# Substitutions in a nanobody directed at human neudesin

Target, the cytochrome b5 heme-binding domain of human neudesin: VRLFTEEELARYGGEEEDQPIYLAVKGVVFDVTSGKEFYGRGAPYNALTGKDSTRGVAKMSLDPADLTHDTTGLTAKELEALDEVF

Starting nanobody (VHH): EVQLLESGGGEVQPGGSLRLSCAASGFTVSGYDSSWYRQAPGKQREWVSIILYSGSIDYAESVKGRFTISRDNAKNTLYLQMSSLRAEDTAVYYCARDASSRFKISREEIGLYWGQGTLVTVKP

The two are predicted to dock like this:
Amino acid sequence: VRLFTEEELARYGGEEEDQPIYLAVKGVVFDVTSGKEFYGRGAPYNALTGKDSTRGVAKMSLDPADLTHDTTGLTAKELEALDEVF
Amino acid sequence: EVQLLESGGGEVQPGGSLRLSCAASGFTVSGYDSSWYRQAPGKQREWVSIILYSGSIDYAESVKGRFTISRDNAKNTLYLQMSSLRAEDTAVYYCARDASSRFKISREEIGLYWGQGTLVTVKP
């Protein structure tokens, strides 16, 4: 199991062709490199990568304000929806 | 069977506007993330815009402020309103059905469903 600091994780946001692509949900890092067409540079889900995007995943949102780990104000249904990832 | 049919392409002067439509059948458009992509001659296909099944919207930087994606669930149709068109916007535009699962983070990859495309030409 590899642990990432916030700074290390930020390096894996799909900007480099030869680097893996990671994102975190509830502190768990996912390798999404096989989904490069969705997560790579210029791709629709790229905004979620290189960080803990728990809030955006829970809300199904790519709004910049939701690209964070902060779960303040999420409904029980939104929090339960995170289980789909695991 | 899932089908996506784009229309509304054509020739336009720089600075002009066009509205593209994508009629979907075989599925309910509101249940999926839906995207527009484009491919210029000799170039790789690039993402343009997405509307998530939640209604959340995002755009590629190159089109922000000029293009607007929308969806009419009653007509099962996706739209792309393009304005302030430039020569670099010349391409075949495709609509696509993306994921119905939460961003496909831990799910088996499912192939995108693509339409046949509609040509947009911005002339000098």
């Amino acid at each position: 199991v590899r642990l990432f600091t916030e700074e290390e994780l930020a390096r894996y946001g799909g900007e480099e062709e030869d680097q893996p692509i990671y994102l975190a949900v509830k502190g768990v890092v996912f390798d999404v490199t096989s989904g490069k067409e969705f997560y790579g540079r210029g791709a629709p889900y790229n905004a979620l990568t290189g960080k803990d995007s728990t809030r955006g995943v829970a809300k199904m949102s790519l709004d910049p304000a939701d690209l964070t780990h902060d779960t303040t104000g999420l409904t029980a249904k939104e929090l339960e929806a995170l289980d789909e990832v695991f | 069977e899932v089908q996506l049919l784009e229309s509304g392409g054509g020739e336009v002067q720089p600075g002009g506007s066009l509205r593209l439509s994508c009629a979907a059948s075989g599925f309910t458009v509101s249940g999926y993330d839906s995207s527009w992509y484009r491919q210029a001659p000799g170039k790789q296909r690039e993402w343009v815009s997405i509307i998530l099944y939640s209604g959340s919207i995002d755009y590629a930087e190159s089109v922000k402020g000029r293009f607007t994606i929308s969806r009419d669930n009653a007509k099962n149709t996706l739209y792309l309103q393009m304005s302030s068109l430039r020569a670099e916007d010349t391409a075949v535009y495709y609509c696509a059905r993306d994921a119905s699962s939460r961003f496909k983070i831990s799910r088996e990859e499912i192939g995108l469903y693509w339409g046949q495309g509609t040509l947009v030409t911005v002339k000098p």

Residues were numbered sequentially along each chain, without an antibody numbering scheme. All structures and outcomes were computed, and none was confirmed by experiment.

The site on the target included a hydrophobic patch formed by L23, F30, V57 and V85, an aromatic-rich stretch from F38 to Y45, and a loop from M60 to D63. In the starting model, the binder's CDR3 reached the patch and the aromatic residues, while CDR2 lay along the loop and against target P44 and Y45. Binder D33 in CDR1 hydrogen-bonded to target Y45, and framework W47 rested on target A43 and P44.

Each step made one substitution in the template, meaning the best binder design up to that point, and was judged against it.

## CDR3 at the hydrophobic patch

Step 1, I105F, left predicted affinity about the same. The isoleucine had touched target L23, F30, V57 and V85, and the larger ring also reached V25, V32 and the side of Y39. However, the backbone hydrogen bond from position 105 to target Y39 disappeared, and binder R102 lost its hold on target V57 and A58. Gains and losses may have cancelled, and the template was unchanged.

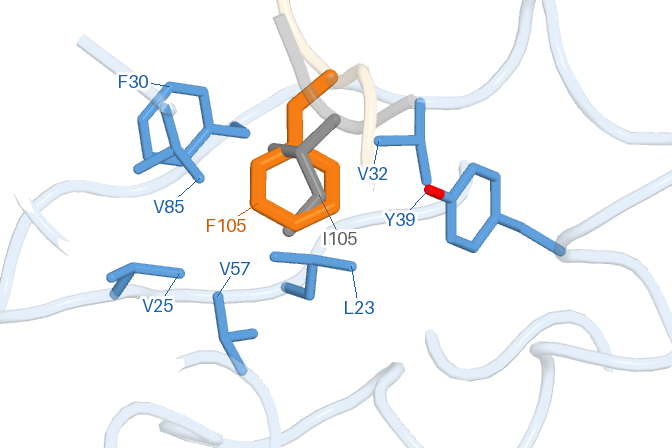
Binder I105F, with the old side chain in gray, the new one in orange, and target L23, V25, F30, V32, Y39, V57 and V85 in blue. In every panel, a dashed line is a polar contact in that particular model; the text goes by what most predictions agree on, which may be fewer bonds.

Step 2, I105A, gave a poorer predicted binder and was set aside. Alanine only grazed target F30, giving up the other nonpolar contacts and the backbone hydrogen bond to target Y39. A methyl group was probably too small to cover this patch.

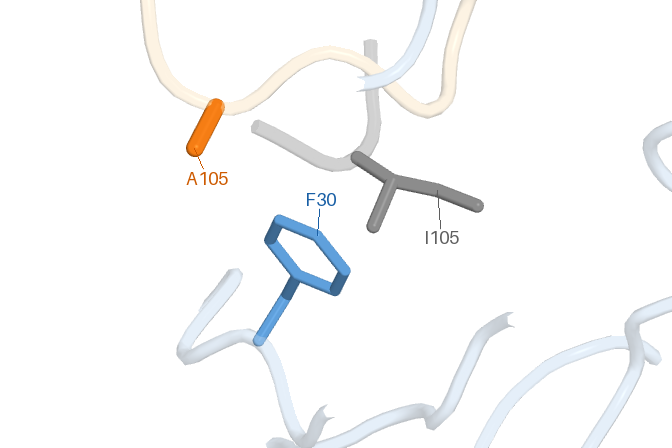
Binder I105A near target F30, with the old binder laid onto the new pose.

## CDR1 and CDR2 around target Y45 and L62

In step 3, D58V in CDR2 lowered predicted affinity. The aspartate had rested against target L62, but the valine variant could not be placed reliably, so its contacts were unknown. A branched, nonpolar side chain may suit this position less well than a small polar one. The template kept D58.

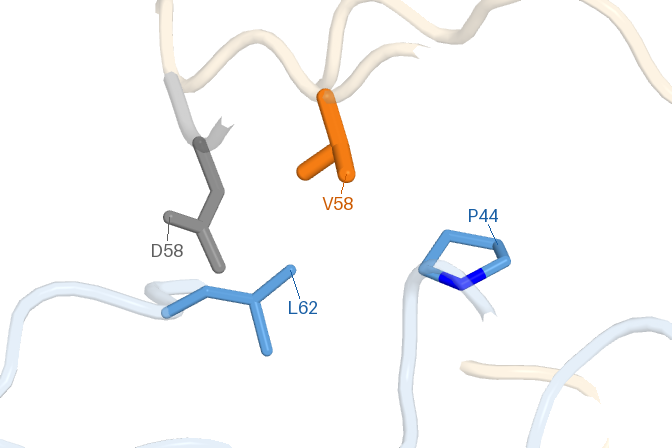
Binder D58V with target P44 and L62.

Step 4, D33N in CDR1, was predicted to be helpful and became the template. Both side chains hydrogen-bonded to target Y45, so the benefit may have come from removing a charge that was costly to shield from water. Elsewhere, binder S56 gained contact with target S61 and a hydrogen bond to D63, and binder D98 bonded to target Y45, although binder R102 released target V57 and A58.

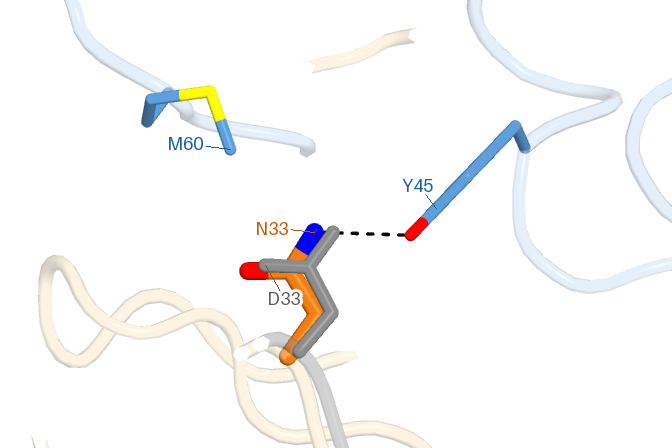
Binder D33N with target Y45 and M60.

With S56T in step 5, the design was predicted to bind far more weakly. This CDR2 serine had fitted against target S61 while hydrogen-bonding to target D63 and the L62 backbone. Threonine keeps the hydroxyl but adds a methyl group, which may have crowded that arrangement, though the variant gave no dependable structure in which to check. Serine stayed.

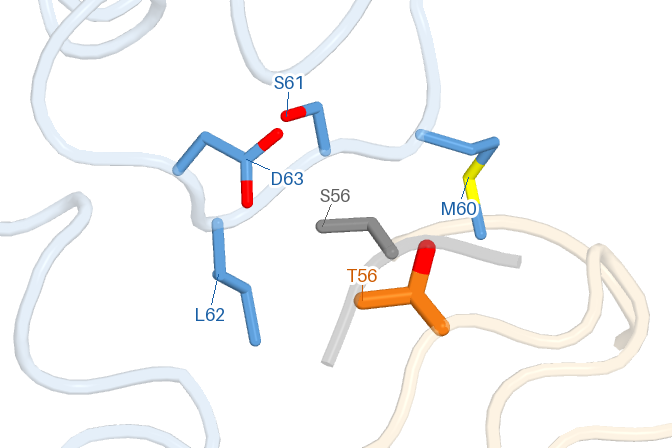
Binder S56T beside target M60, S61, L62 and D63.

## CDR3 from the patch to target F38 and S34

Step 6, I105L, was predicted to be harmless but offered no advantage, and it was not kept. Leucine maintained contact with target L23, F30 and V85 and lost V57, while binder R107 formed a salt bridge with target D31. Being alike in size and hydrophobicity, the two isomers apparently served the patch about equally.

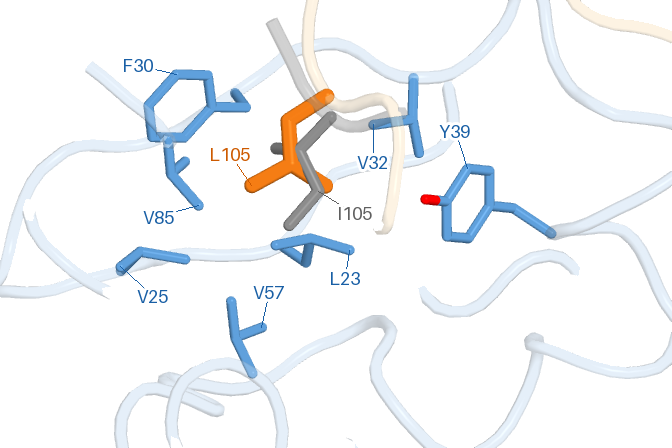
Binder I105L among target L23, V25, F30, V32, Y39, V57 and V85.

Predicted affinity held steady in step 7, D98V, and the template stayed as it was. Valine still leaned on target F38 but could not hydrogen-bond to target Y45. That bond may have been worth little once the cost of desolvating aspartate was paid, or changes elsewhere, including a new bond from binder E108 to target S34, may have compensated.

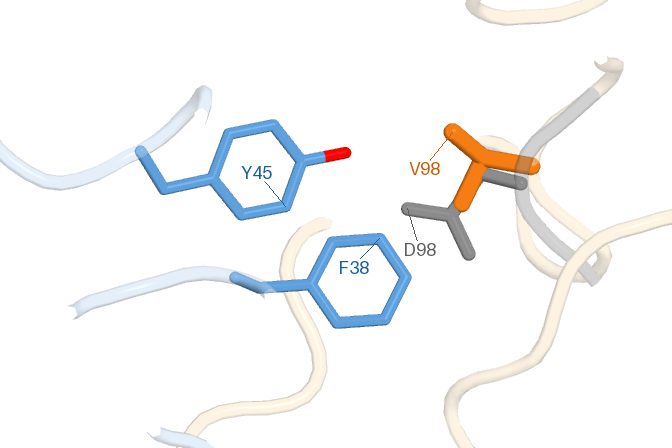
Binder D98V with target F38 and Y45.

Step 8 applied I105F to the template carrying N33, and predicted affinity was higher. The ring kept target L23, F30 and V85, gave up V57 and added V25, V32 and Y39, while the backbone of binder R107 bonded to target S34. Fuller coverage of the patch was the likely benefit. The binder R102 contacts lost in step 1 were already absent here, which might explain the different outcome. F105 was carried forward.

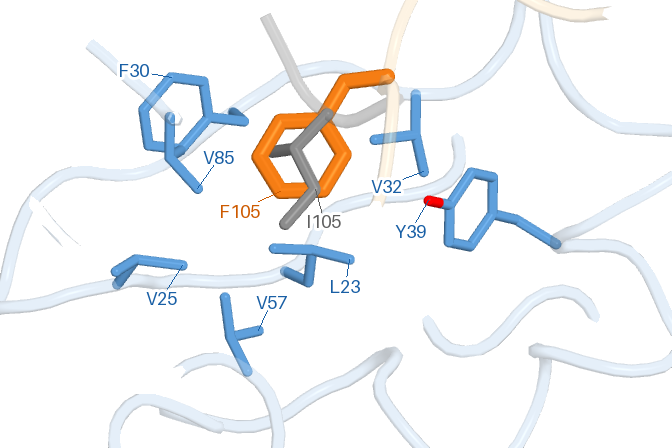
Binder I105F among target L23, V25, F30, V32, Y39, V57 and V85.

Step 9, R107D, made no appreciable difference to predicted binding and was not adopted. Arginine had lain against target S34 and bonded to it through the binder backbone, and aspartate also hydrogen-bonded to that serine. A salt bridge appeared between binder R45 and target E37. The tolerance of a charge reversal suggested that this template did not depend on a positive charge at 107.

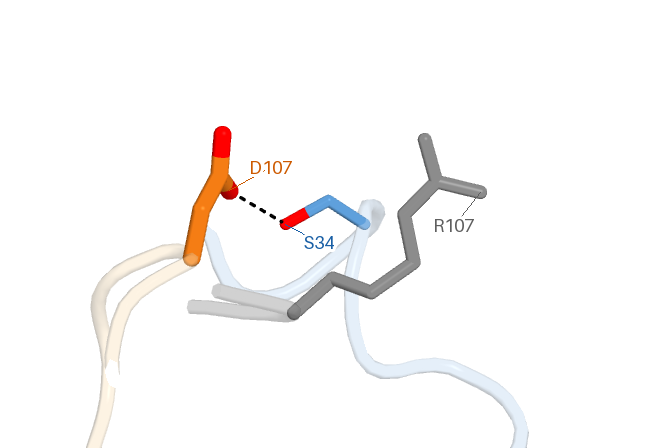
Binder R107D beside target S34.

## CDR1 and CDR2 near target M60

N33F, in step 10, produced a comparable predicted binder, so N33 remained. The ring replaced the hydrogen bond to target Y45 with nonpolar contact against Y45 and M60. Meanwhile, binder L52 and S54 lost their packing against target M60, and binder I50 lost target P44. The parity of two such different neutral residues fitted the idea that shedding the charge had mattered in step 4.

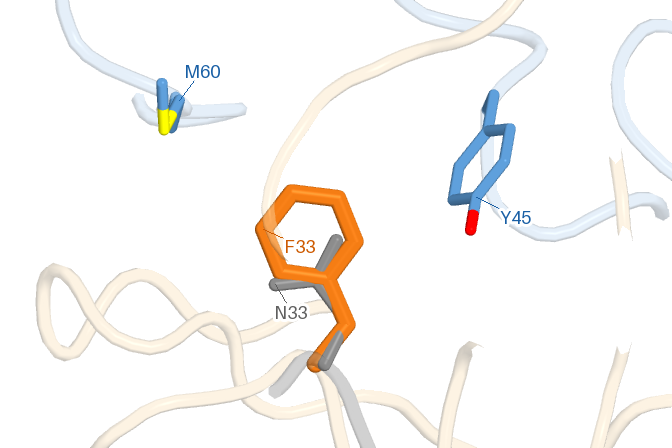
Binder N33F with target Y45 and M60.

Step 11, Y53S in CDR2, was predicted to bind more tightly and became the template. Tyrosine had rested on target M60, whereas serine scarcely reached it, and no new contacts appeared elsewhere. The contacts did not explain the gain, although a smaller residue might have let CDR2 settle more easily along the target loop.

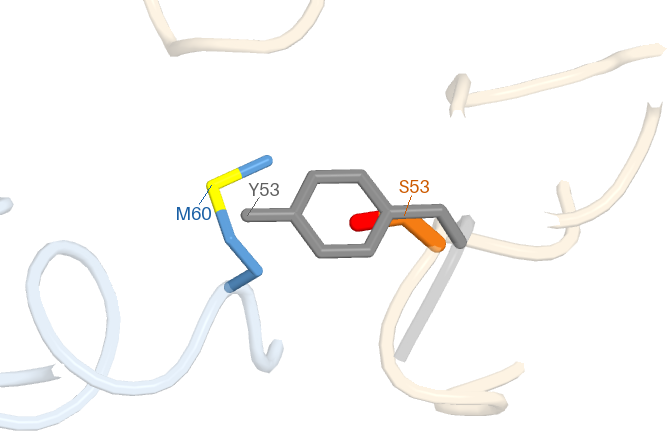
Binder Y53S beside target M60.

## The flanks of CDR3

In step 12, R107A was neutral for predicted affinity and was not retained. Alanine preserved both the contact with target S34 and the backbone hydrogen bond to it, and binder I110 gained contact with target Y39. The interaction with the serine evidently did not require a long side chain.

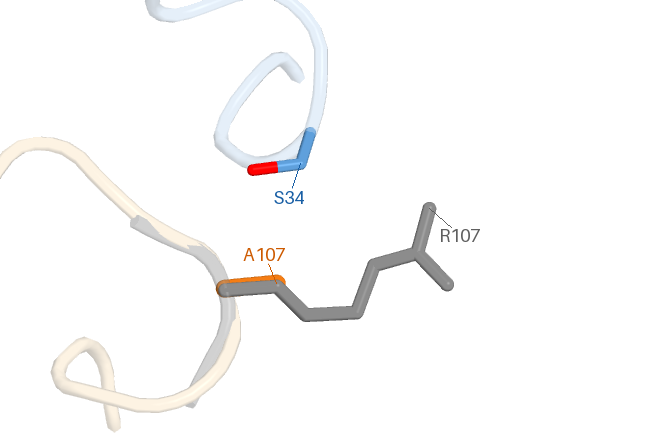
Binder R107A beside target S34.

Step 13, I110R, was predicted to bind about as well as the template, which kept I110. Isoleucine had touched target G35, E37 and F38. Arginine retained G35 and F38 and hydrogen-bonded to the side chain and backbone of target S34. Binder R107 lost its own contacts with that serine, so the substitution may simply have exchanged one partner for another.

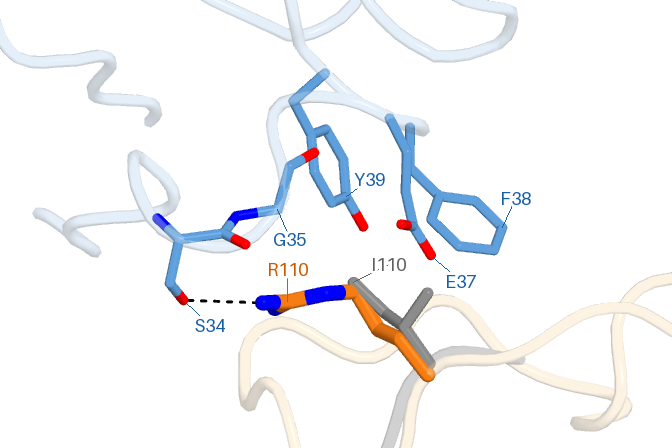
Binder I110R with target S34, G35, E37, F38 and Y39.

R102G was predicted to be harmless in step 14, though it was not carried forward. Arginine had lain against target A81 and E84 and formed a salt bridge with the latter, while glycine only brushed target M60. Salt bridges open to water often contribute little, and new contacts, including one between binder R45 and target E37, may have covered the loss.

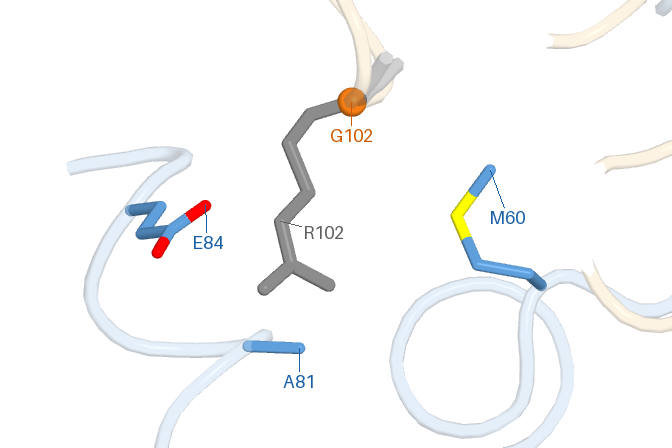
Binder R102G with target M60, A81 and E84.

Step 15, K104Y, left predicted affinity essentially level, and K104 stayed. Both residues hydrogen-bonded to target Y39 through their backbone, which probably explains why the side chain mattered so little.

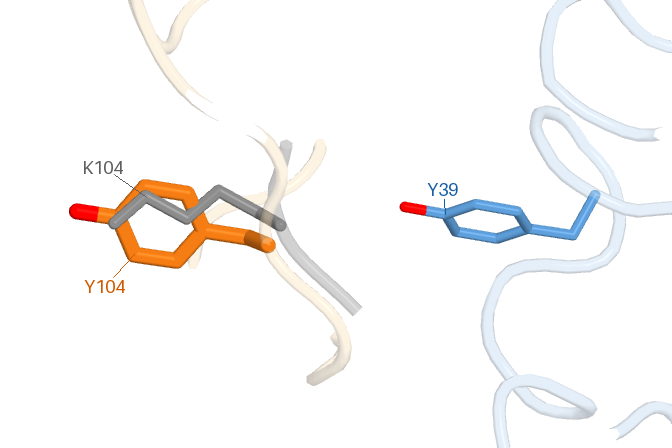
Binder K104Y beside target Y39.

## CDR2 beside target P44

Step 16, D58N, gave a slightly better predicted binder and was taken into the template. Aspartate had made only glancing contact with target A47 and L62, whereas asparagine hydrogen-bonded to the backbone of target P44. Its amide can donate a hydrogen to a carbonyl oxygen, which neither a charged aspartate nor the valine side chain of step 3 can do. That bond plausibly supplied the small gain, along with new contacts from binder W47, L52 and S56 to target G42, Y45 and S61, respectively.

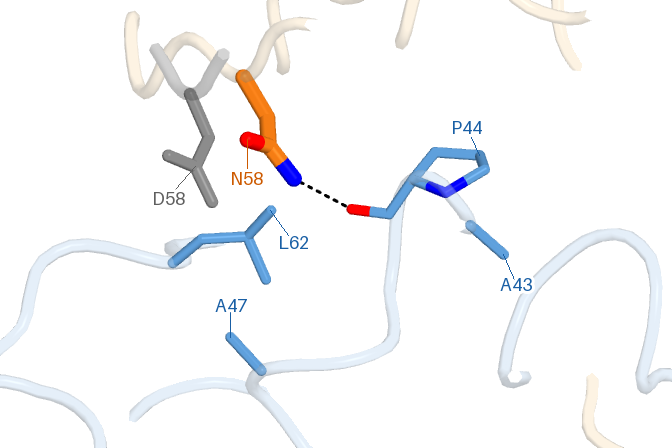
Binder D58N with target A43, P44, A47 and L62.

## CDR3 at the patch and target S34

After F105I in step 17, predicted affinity was far lower, and F105 was retained. Isoleucine regained target V57 but lost V25, V32 and Y39. The contacts that binder W47, L52 and S56 had gained in step 16 also vanished, suggesting that the ring helped seat the wider interface. The same pair of residues had been equivalent in step 1, so the value of phenylalanine appeared to depend on the rest of the binder.

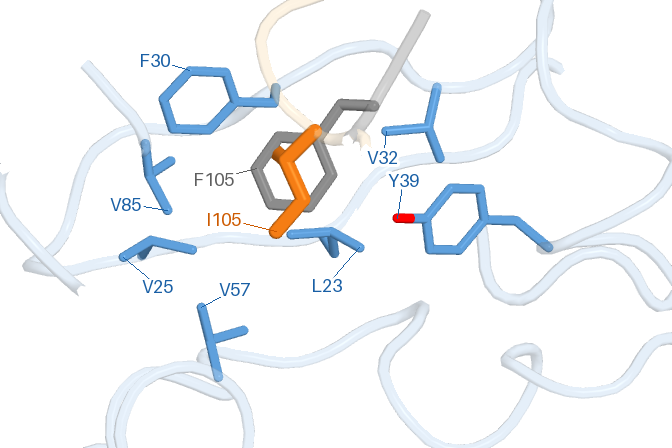
Binder F105I among target L23, V25, F30, V32, Y39, V57 and V85.

Step 18, R107S, was predicted to be harmful and was set aside. Serine kept the contacts with target S34 but lost a salt bridge that arginine made with target E37 in this template. Binder S56 also lost its bond to target S61 and its packing against L62. The salt bridge had been absent from the templates that tolerated aspartate and alanine, which may account for the difference.

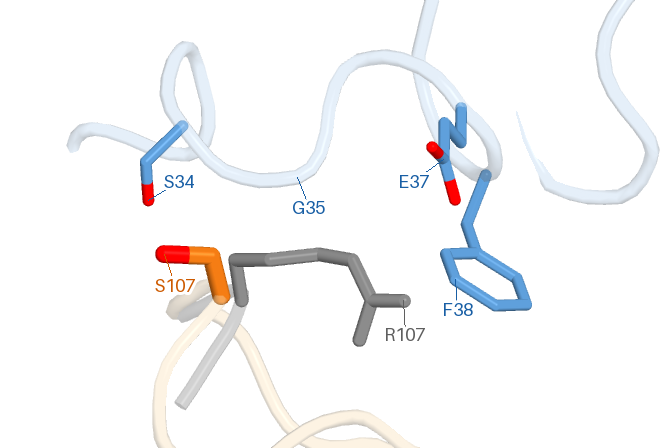
Binder R107S with target S34, G35, E37 and F38.

## The whole interface

The best design was the template from step 16, carrying D33N, Y53S, D58N and I105F. It was a far better predicted binder than the start, and its interface was modelled with confidence.

Final sequence: EVQLLESGGGEVQPGGSLRLSCAASGFTVSGYNSSWYRQAPGKQREWVSIILSSGSINYAESVKGRFTISRDNAKNTLYLQMSSLRAEDTAVYYCARDASSRFKFSREEIGLYWGQGTLVTVKP

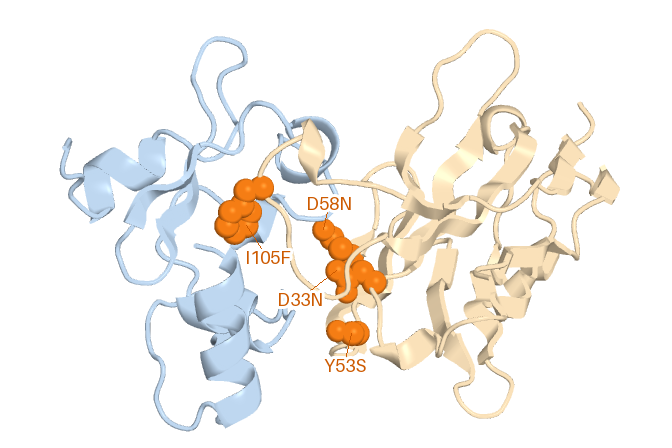
The final complex, with the target in pale blue, the binder in pale orange and the side chains that differ from the start as orange spheres.

The predictions favored a large hydrophobic residue at binder position 105, with phenylalanine preferred in the later templates, where it spanned target L23, V25, F30, V32, Y39 and V85. Binder F103, W47, I50 and L52 supplied further nonpolar contact around target P44, Y45 and the M60 loop, but were never varied. Near that loop and target Y45, the predictions favored uncharged binder residues: asparagine or phenylalanine at 33, serine at 53 and 56, and, by a slight margin, asparagine at 58.

Binder positions 98, 102, 104 and 110 each tolerated the one replacement tried, while arginine at 107 seemed worth keeping once it paired with target E37. The changes to avoid, according to the predictions, were shrinking residue 105, placing a β-branched side chain such as threonine at 56 or valine at 58, and putting serine at 107.